Biochemist: The target is a late embryogenesis abundant protein from Papaver, with an LEA-2 subgroup domain. Which part of it are we considering?

Structural biologist: A site formed by beta strands and neighbouring loops. However plausible they sound, all the structures and binding effects here are computed, not measured.

Biochemist: Here is the target: MVLFVASPFGHPTTEPEYAIDSISIKGINLTSPESLTLSPEFDISISYGNRDENMGLYYYEKGSFISISYSNFLLCSSGEIMPNFHQPKNNITVLGMVLKCSGVKITTTVHDSLLRDQRQGKIRFAIDMKIPIRADTGAVEVTARSILKVFCVIKVNGLAMDSEIISQKQCVLVNKIWRSNYKNKGSEDSENKLAKASS

And here is the starting minibinder, 83 residues long: MSERDLDRLDELLRELVDYILAPQPGSREPMAAIVREVIATSDDPVVRRAGREVLEEGDMDGFLDKAYILAQRLDAAIARARR

In silico complex, binder last:
Amino acid sequence: MVLFVASPFGHPTTEPEYAIDSISIKGINLTSPESLTLSPEFDISISYGNRDENMGLYYYEKGSFISISYSNFLLCSSGEIMPNFHQPKNNITVLGMVLKCSGVKITTTVHDSLLRDQRQGKIRFAIDMKIPIRADTGAVEVTARSILKVFCVIKVNGLAMDSEIISQKQCVLVNKIWRSNYKNKGSEDSENKLAKASS
Amino acid sequence: MSERDLDRLDELLRELVDYILAPQPGSREPMAAIVREVIATSDDPVVRRAGREVLEEGDMDGFLDKAYILAQRLDAAIARARR
């Protein structure tokens, strides 16, 4: 059975869409005497797209996870900071969250690579998310909650509060529950993706 | 396109994503192998064109950019084919 068991209106459901709307960065100073220990802060705005004409979506903080990595190096991650909210049908909502980490020790290789990319105005980040979600069909009975696995790759022009995304912003929904769901597909745990993004 | 082919494309998509999220020295060749299998398996002309564009890219930064576009096109194509 699909996560969204059946459209009550007899036509296919529309998958949620995600994009990184903006990112603001603090705590990455690559020229200071303490430049191999970072205290990065990422203020990330996410665009949540629901183009389904018939169903809303519930989002949950509990079970959520987000990480941001540079070139196989995990810079910061946090659990349970993505918001609880209800999204109506046919709606796009932009919401922010703050990832803040301290004492992140980078190697000289990562430092030099990051500094080079900063000077070139093109820094590539990978963002990996677990997004707990449930369909709102309007019925009193609830559908099963599931966790979507979403990944995003963005390039930014700098490592500052005024940095801008210079690449496409759209994310990829990797979790097959949404797509494969009359057959035999189950939820996939995203710990493997986080570990790979960290390495 | 068969259900088996779609399942295989899903597996290839996950492998491709893993490389895109965590590229390492030497990642280009295993990624190119994945892309070649996507081209061989998919009957979607948008996916096949995106795959060829990955393989034509000479520089690794551009290669990764095009691989991400391919992942997006493949994801959408799998969703369409399974409706």
């Amino acid at each position: 059975m699909v996560l969204f068991v059946a459209s009550p209106f007899g036509h296919p459901t529309t998958e949620p869409e995600y994009a990184i709307d903006s990112i603001s960065i603090k705590g990455i100073n690559l020229t200071s005497p303490e430049s191999l220990t970072l205290s990065p802060e990422f203020d990330i705005s996410i665009s949540y797209g629901n183009r389904d004409e018939n169903m809303g979506l519930y989002y949950y903080e509990k079970g959520s996870f987000i990480s941001i990595s540079y070139s196989n190096f995990l810079l910061c991650s946090s659990g349970e900071i993505m918001p609880n909210f209800h999204q109506p049908k046919n709606n796009i909502t932009v919401l922010g969250m703050v990832l803040k980490c301290s004492g992140v020790k980078i190697t000289t290789t990562v430092h030099d690579s990051l500094l080079r990319d900063q000077r070139q105005g093109k820094i590539r980040f990978a963002i990996d998310m677990k997004i707990p979600i449930r369909a709102d069909t309007g019925a009193v009975e609830v559908t099963a909650r599931s966790i979507l696995k979403v990944f995003c790759v963005i390039k930014v022009n700098g490592l500052a509060m005024d940095s801008e995304i210079i690449s496409q912003k759209q994310c990829v929904l990797v979790n097959k529950i949404w797509r494969s769901n009359y057959k035999n597909k189950g939820s996939e745990d995203s710990e493997n993706k986080l570990a790979k993004a960290s390495s | 396109m068969s259900e088996r082919d779609l399942d295989r494309l899903d597996e290839l998509l996950r492998e491709l994503v893993d490389y895109i999220l965590a590229p390492q020295p030497g990642s280009r060749e295993p990624m190119a192998a994945i892309v070649r299998e996507v081209i061989a398996t998919s009957d979607d002309p948008v996916v096949r064109r995106a795959g060829r564009e990955v393989l034509e890219e000479g520089d690794m930064d551009g290669f990764l950019d095009k691989a991400y576009i391919l992942a997006q096109r493949l994801d959408a194509a799998i969703a369409r084919a399974r409706r």

What affinity change is expected from the binder replacements Arg14Tyr/Ala22Met?

Structural biologist: A large predicted increase, so this mutant becomes the working design. The starting binder has no reliable placement. Now Tyr14, in helix 1, rests against target Lys149, Val174 and Lys176, and loop residue Met22 meets target Asn72. Removing a positive charge near lysines may help, but neither replacement is tested alone.

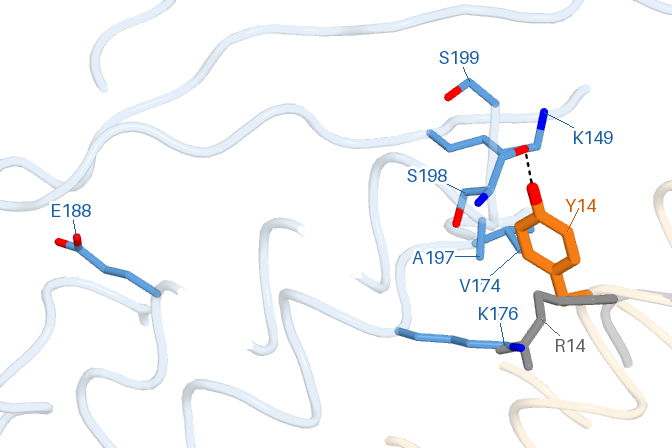
Arg14Tyr, with the old side chain gray, the new one orange, and target residues including Lys149, Val174 and Lys176 blue. Here and below, any dashes link polar atoms that lie close in one sampled model; only those that persist from model to model count as bonds in the text.

Biochemist: After Met22Ala/Arg83Gln, does it bind more or less avidly?

Structural biologist: Far less avidly, by prediction. In the working design, Met22 lies against target Asn72 and terminal Arg83 hydrogen-bonds to the backbone of target Thr13. The mutant cannot be placed with confidence, and the blame cannot be divided.

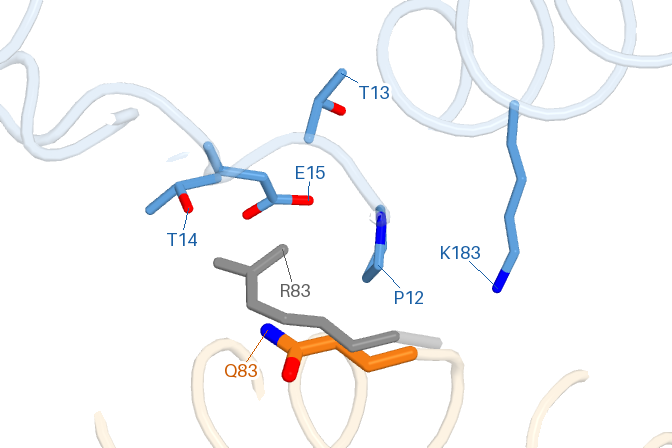
Arg83Gln, with target Pro12, Thr13, Thr14 and Glu15.

Biochemist: Would Pro23Asp/Leu64Ala strengthen the grip?

Structural biologist: No, the modelled grip weakens greatly, and no dependable arrangement emerges. Loop residue Pro23 normally sits against target Ser71 and Asn72, while Leu64, in helix 4, grazes target Arg124. Losing proline's rigidity or leucine's bulk could be responsible.

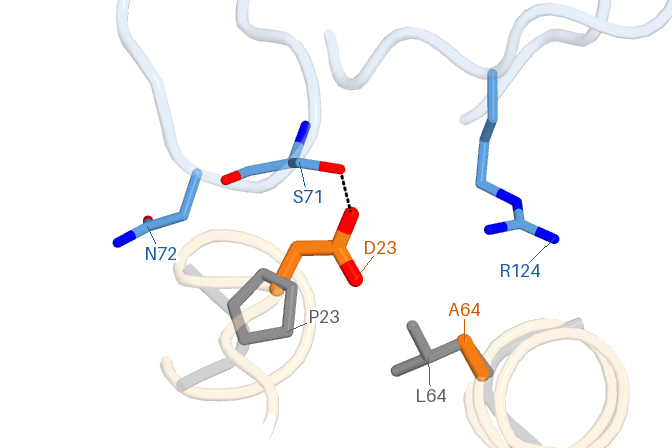
Pro23Asp/Leu64Ala, with target Ser71, Asn72 and Arg124.

Biochemist: Is Met22Ala/Gln24Gly positive, negative or null for affinity?

Structural biologist: Strongly negative, as computed. Ala22 only brushes target Asn72, where methionine fits closely, and position 24 stays marginal. Binder Leu13, Tyr14 and Pro23 also lose their packing against target Val172, Lys176 and Ser71, respectively. Glycine may loosen the loop, though its effect is not isolated.

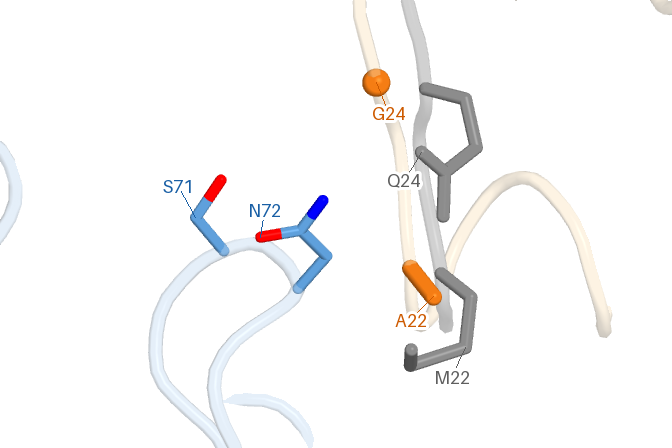
Met22Ala/Gln24Gly, with target Ser71 and Asn72.

Biochemist: What is the expected affinity change for Ala71Phe?

Structural biologist: A large predicted decrease. Ala71, in helix 4, just reaches target Val172, and the mutant has no trustworthy placement. I infer that there is too little room for a ring.

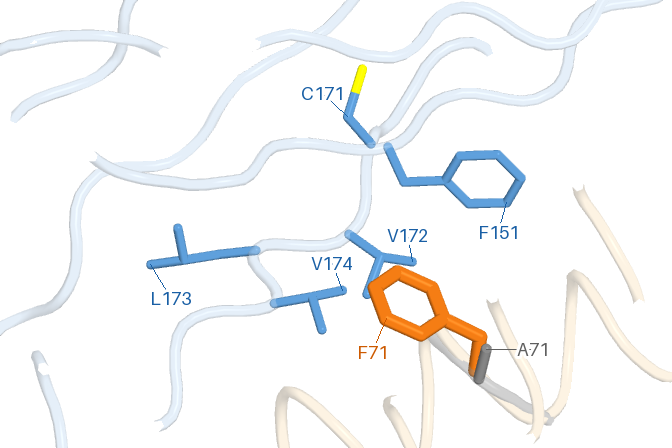
Ala71Phe laid onto the earlier design's pose, with target Phe151, Val172 and Val174.

Biochemist: Does Ile20Tyr bind more or less avidly?

Structural biologist: More avidly, the prediction suggests, and it becomes the working design. Ile20, in helix 1, contacts target Phe151, while tyrosine also reaches target Val153, plausibly covering more hydrophobic strand surface. The binder shifts, giving up some packing by its Tyr14, Met22 and Pro23.

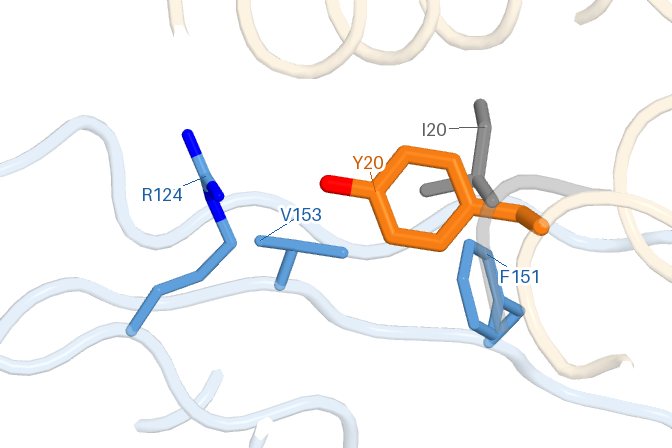
Ile20Tyr, with target Arg124, Phe151 and Val153.

Biochemist: Would Asp10Glu/Ala79Ser tighten the grip?

Structural biologist: No, predicted binding is much weaker. Asp10, in helix 1, and Ala79, in helix 4, only skim target Lys176 and Glu15, respectively. Glu10 gains a salt bridge to target Arg179, and Ser79 a hydrogen bond to target Glu15. These apparent gains do not explain the decline.

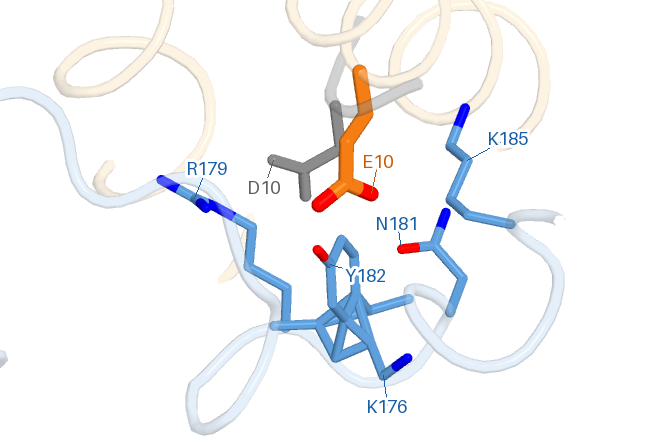
Asp10Glu, with target Lys176, Arg179 and Asn181.

Biochemist: How would you rate Glu11Val/Arg83Gln for affinity?

Structural biologist: Positive, as modelled, and both replacements carry forward. Position 11, in helix 1, has no lasting target contact either way. Arg83 has none in the preceding design, whereas Gln83 lightly touches target Thr13. Binder Tyr20 also gains a backbone hydrogen bond to target Asn72, so the benefit may be indirect.

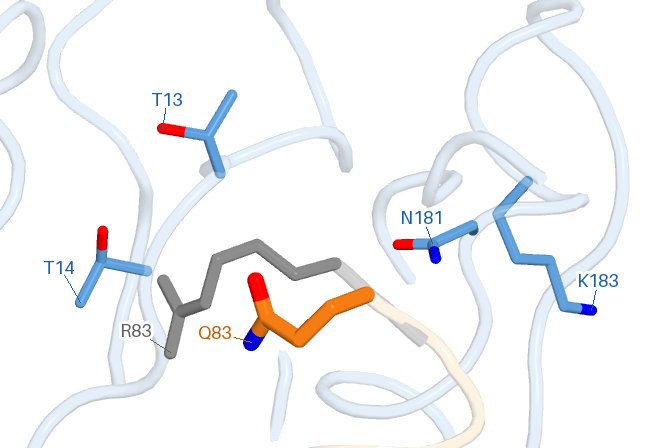
Arg83Gln, with target Thr13, Thr14, Asn181 and Lys183.

Biochemist: What affinity change should we expect from Val11Asp/Tyr20Met?

Structural biologist: None to speak of is predicted, so the working design stays. Asp11 gains a salt bridge to target Lys176. Met20 keeps target Phe151 but loses tyrosine's contacts with target Asn72, Ala126 and Val153, while the binder's loop trades a backbone hydrogen bond for packing. Gains and losses may cancel.

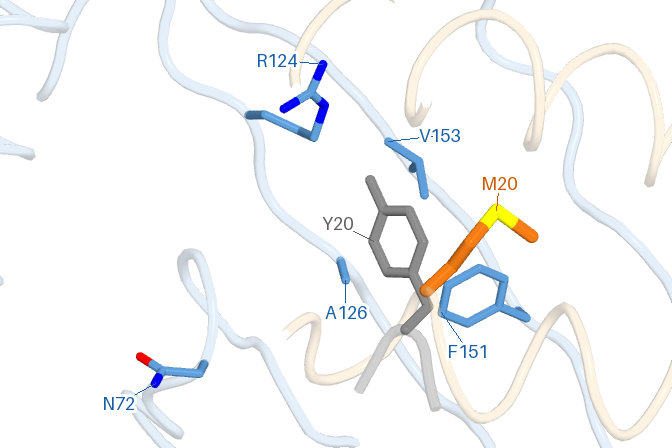
Tyr20Met, with target Asn72, Ala126, Phe151 and Val153.

Biochemist: After Asp10Gln/Arg82Thr, is binding more or less avid?

Structural biologist: Much less avid, as computed. In the working design, Asp10 lies against target Lys176 and forms a salt bridge with target Arg179, but neutral Gln10 hardly reaches either. Arg82, in helix 4, also contacts that arginine, and Thr82 does not. Binder Tyr14, Tyr20 and Leu21 lose contacts too, so the missing charge may be only part of it.

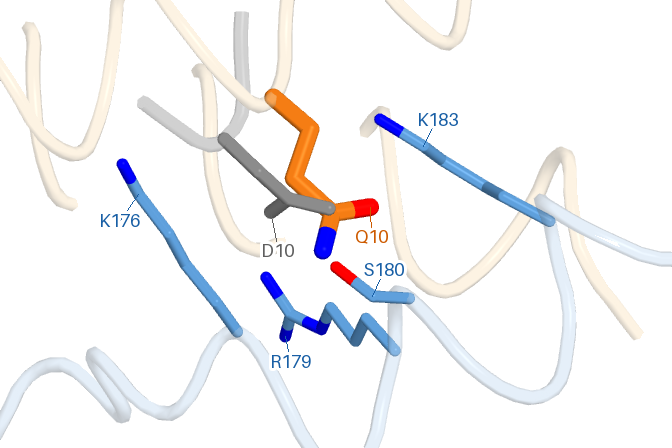
Asp10Gln, with target Lys176, Arg179, Ser180 and Lys183.

Biochemist: Would Leu21Tyr/Gln83Arg strengthen the hold?

Structural biologist: No, the predicted hold is far weaker, with no convincing bound arrangement. Leu21, in helix 1, nestles against target Asp128 and Phe151, where a rigid ring may fit poorly. Gln83 only grazes target Thr13, but its reversal could also contribute.

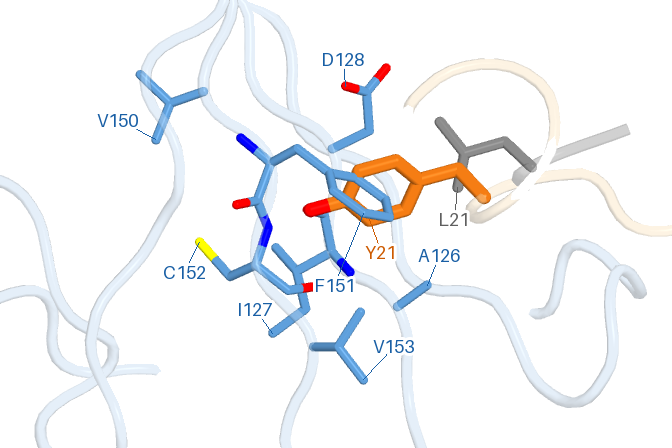
Leu21Tyr laid onto the earlier design's pose, with target Ala126, Asp128 and Phe151.

Biochemist: Is Val17Met/Asp75Asn positive, negative or null?

Structural biologist: Strongly negative for predicted affinity, and the placement becomes uncertain. Val17, in helix 1, fits against target Phe151 and Val174. Asp75, in helix 4, contacts target Val172, hydrogen-bonds to the backbone of target Leu173 and pairs with target Arg179. Crowding by methionine or loss of that salt bridge could each matter.

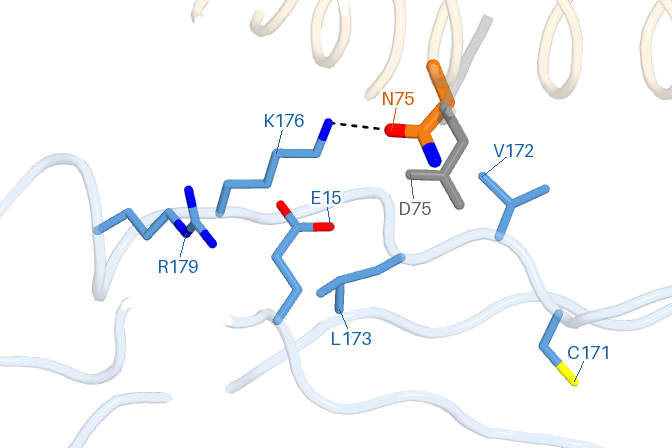
Asp75Asn, with target Glu15, Val172, Leu173 and Arg179.

Biochemist: What is the expected affinity change for Tyr20Leu/Asp75Arg?

Structural biologist: A predicted increase, making this the working design. Asp75 sits near the like charge of target Glu15, whereas Arg75 forms a salt bridge with it and lies along target Val172 and Leu173. Leu20 retains only target Phe151. The binder shifts, its Glu3 now pairing with target Arg179 and its Met22 and Pro23 regaining their packing. Turning repulsion into attraction plausibly helps, though the replacements share the credit.

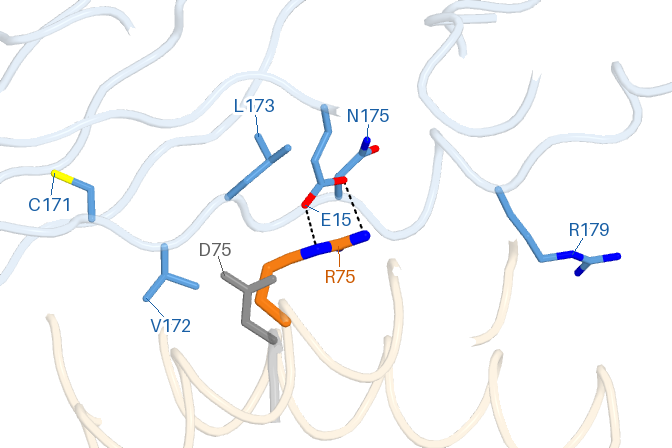
Asp75Arg, with target Glu15, Val172, Leu173 and Arg179.

Biochemist: Does Gln24Glu/Ala79Gly bind more or less avidly?

Structural biologist: Far less avidly in the prediction, with no reliable placement. Gln24 and Ala79 make only glancing contact with target Asn72 and Glu15, respectively, which explains little. Glycine may destabilize helix 4, or the loop may tolerate the added charge poorly.

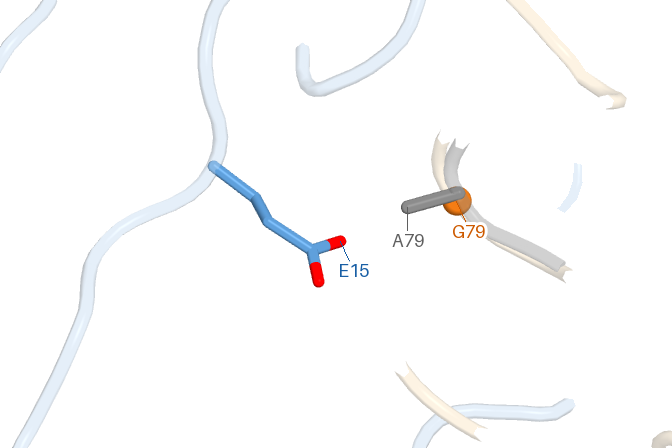
Ala79Gly laid onto the earlier design's pose, with target Glu15.

Biochemist: Would Leu21Arg/Met22Ala strengthen the grip?

Structural biologist: Yes, modelled binding strengthens, and both replacements are kept. Arg21 preserves leucine's packing against target Asp128 and Phe151 and adds a salt bridge to that aspartate, which suits a long, flexible chain with a positive tip. Ala22 still contacts target Asn72, so methionine seems dispensable in this setting. As the binder shifts, its Gln24 hydrogen-bonds to target Ser71, Asp61 pairs with target Lys122, and Arg75 reaches the backbone of target Asn175. Binder Glu3 loses its salt bridge, and Tyr14 leaves target Lys149 and Val174.

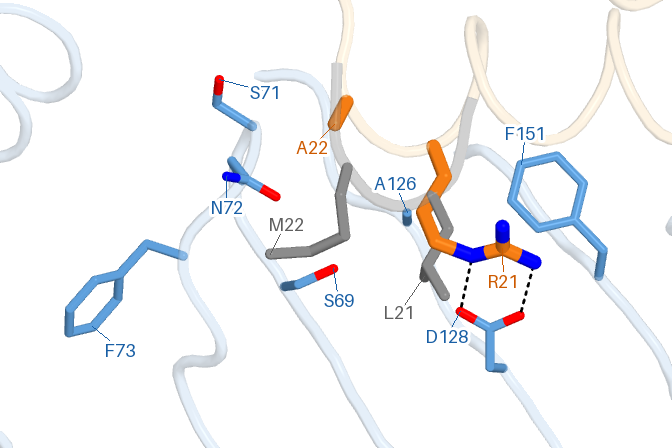
Leu21Arg/Met22Ala, with target Ser71, Asn72, Asp128 and Phe151.

Biochemist: Which design is best overall?

Structural biologist: That last mutant, predicted to bind far better than the start, with a confidently modelled interface. It carries Glu11Val/Arg14Tyr/Ile20Leu/Leu21Arg/Asp75Arg/Arg83Gln, and position 22 is alanine again.

Its sequence is: MSERDLDRLDVLLYELVDYLRAPQPGSREPMAAIVREVIATSDDPVVRRAGREVLEEGDMDGFLDKAYILAQRLRAAIARARQ

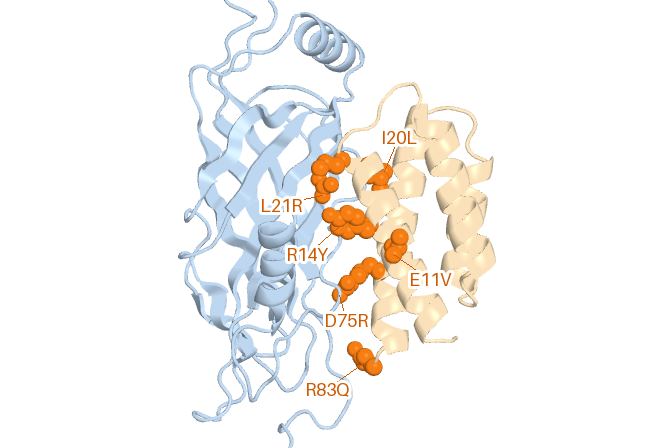
The final complex, with the target pale blue, the binder pale orange, and side chains differing from the start as orange spheres.

Biochemist: So what does this target want from a binder?

Structural biologist: The predictions favor a hydrophobic centre bordered by matched charges. Binder Val17, Leu20 and Tyr68 together cover target Phe151, Val153, Val172 and Val174, and position 20 accepts several sizeable, largely nonpolar side chains. Binder arginines at 21 and 75 combine packing with salt bridges to target Asp128 and Glu15. Binder Asp61 and Asp65 meet the basic patch around target Arg124 and Lys155, while glutamines at 24, 72 and 83 supply hydrogen bonds. Positions 61, 65, 68 and 72 are never varied, so their importance rests on modelled contacts alone.

The predictions disfavor a bulky ring at binder position 71. More tentatively, since these come from paired replacements, they disfavor methionine at 17, tyrosine at 21, glycine at 24 or 79, acids at 23 or 24, and replacing Asp10. They also favor judging the whole interface, because an added salt bridge does not always bring stronger predicted binding.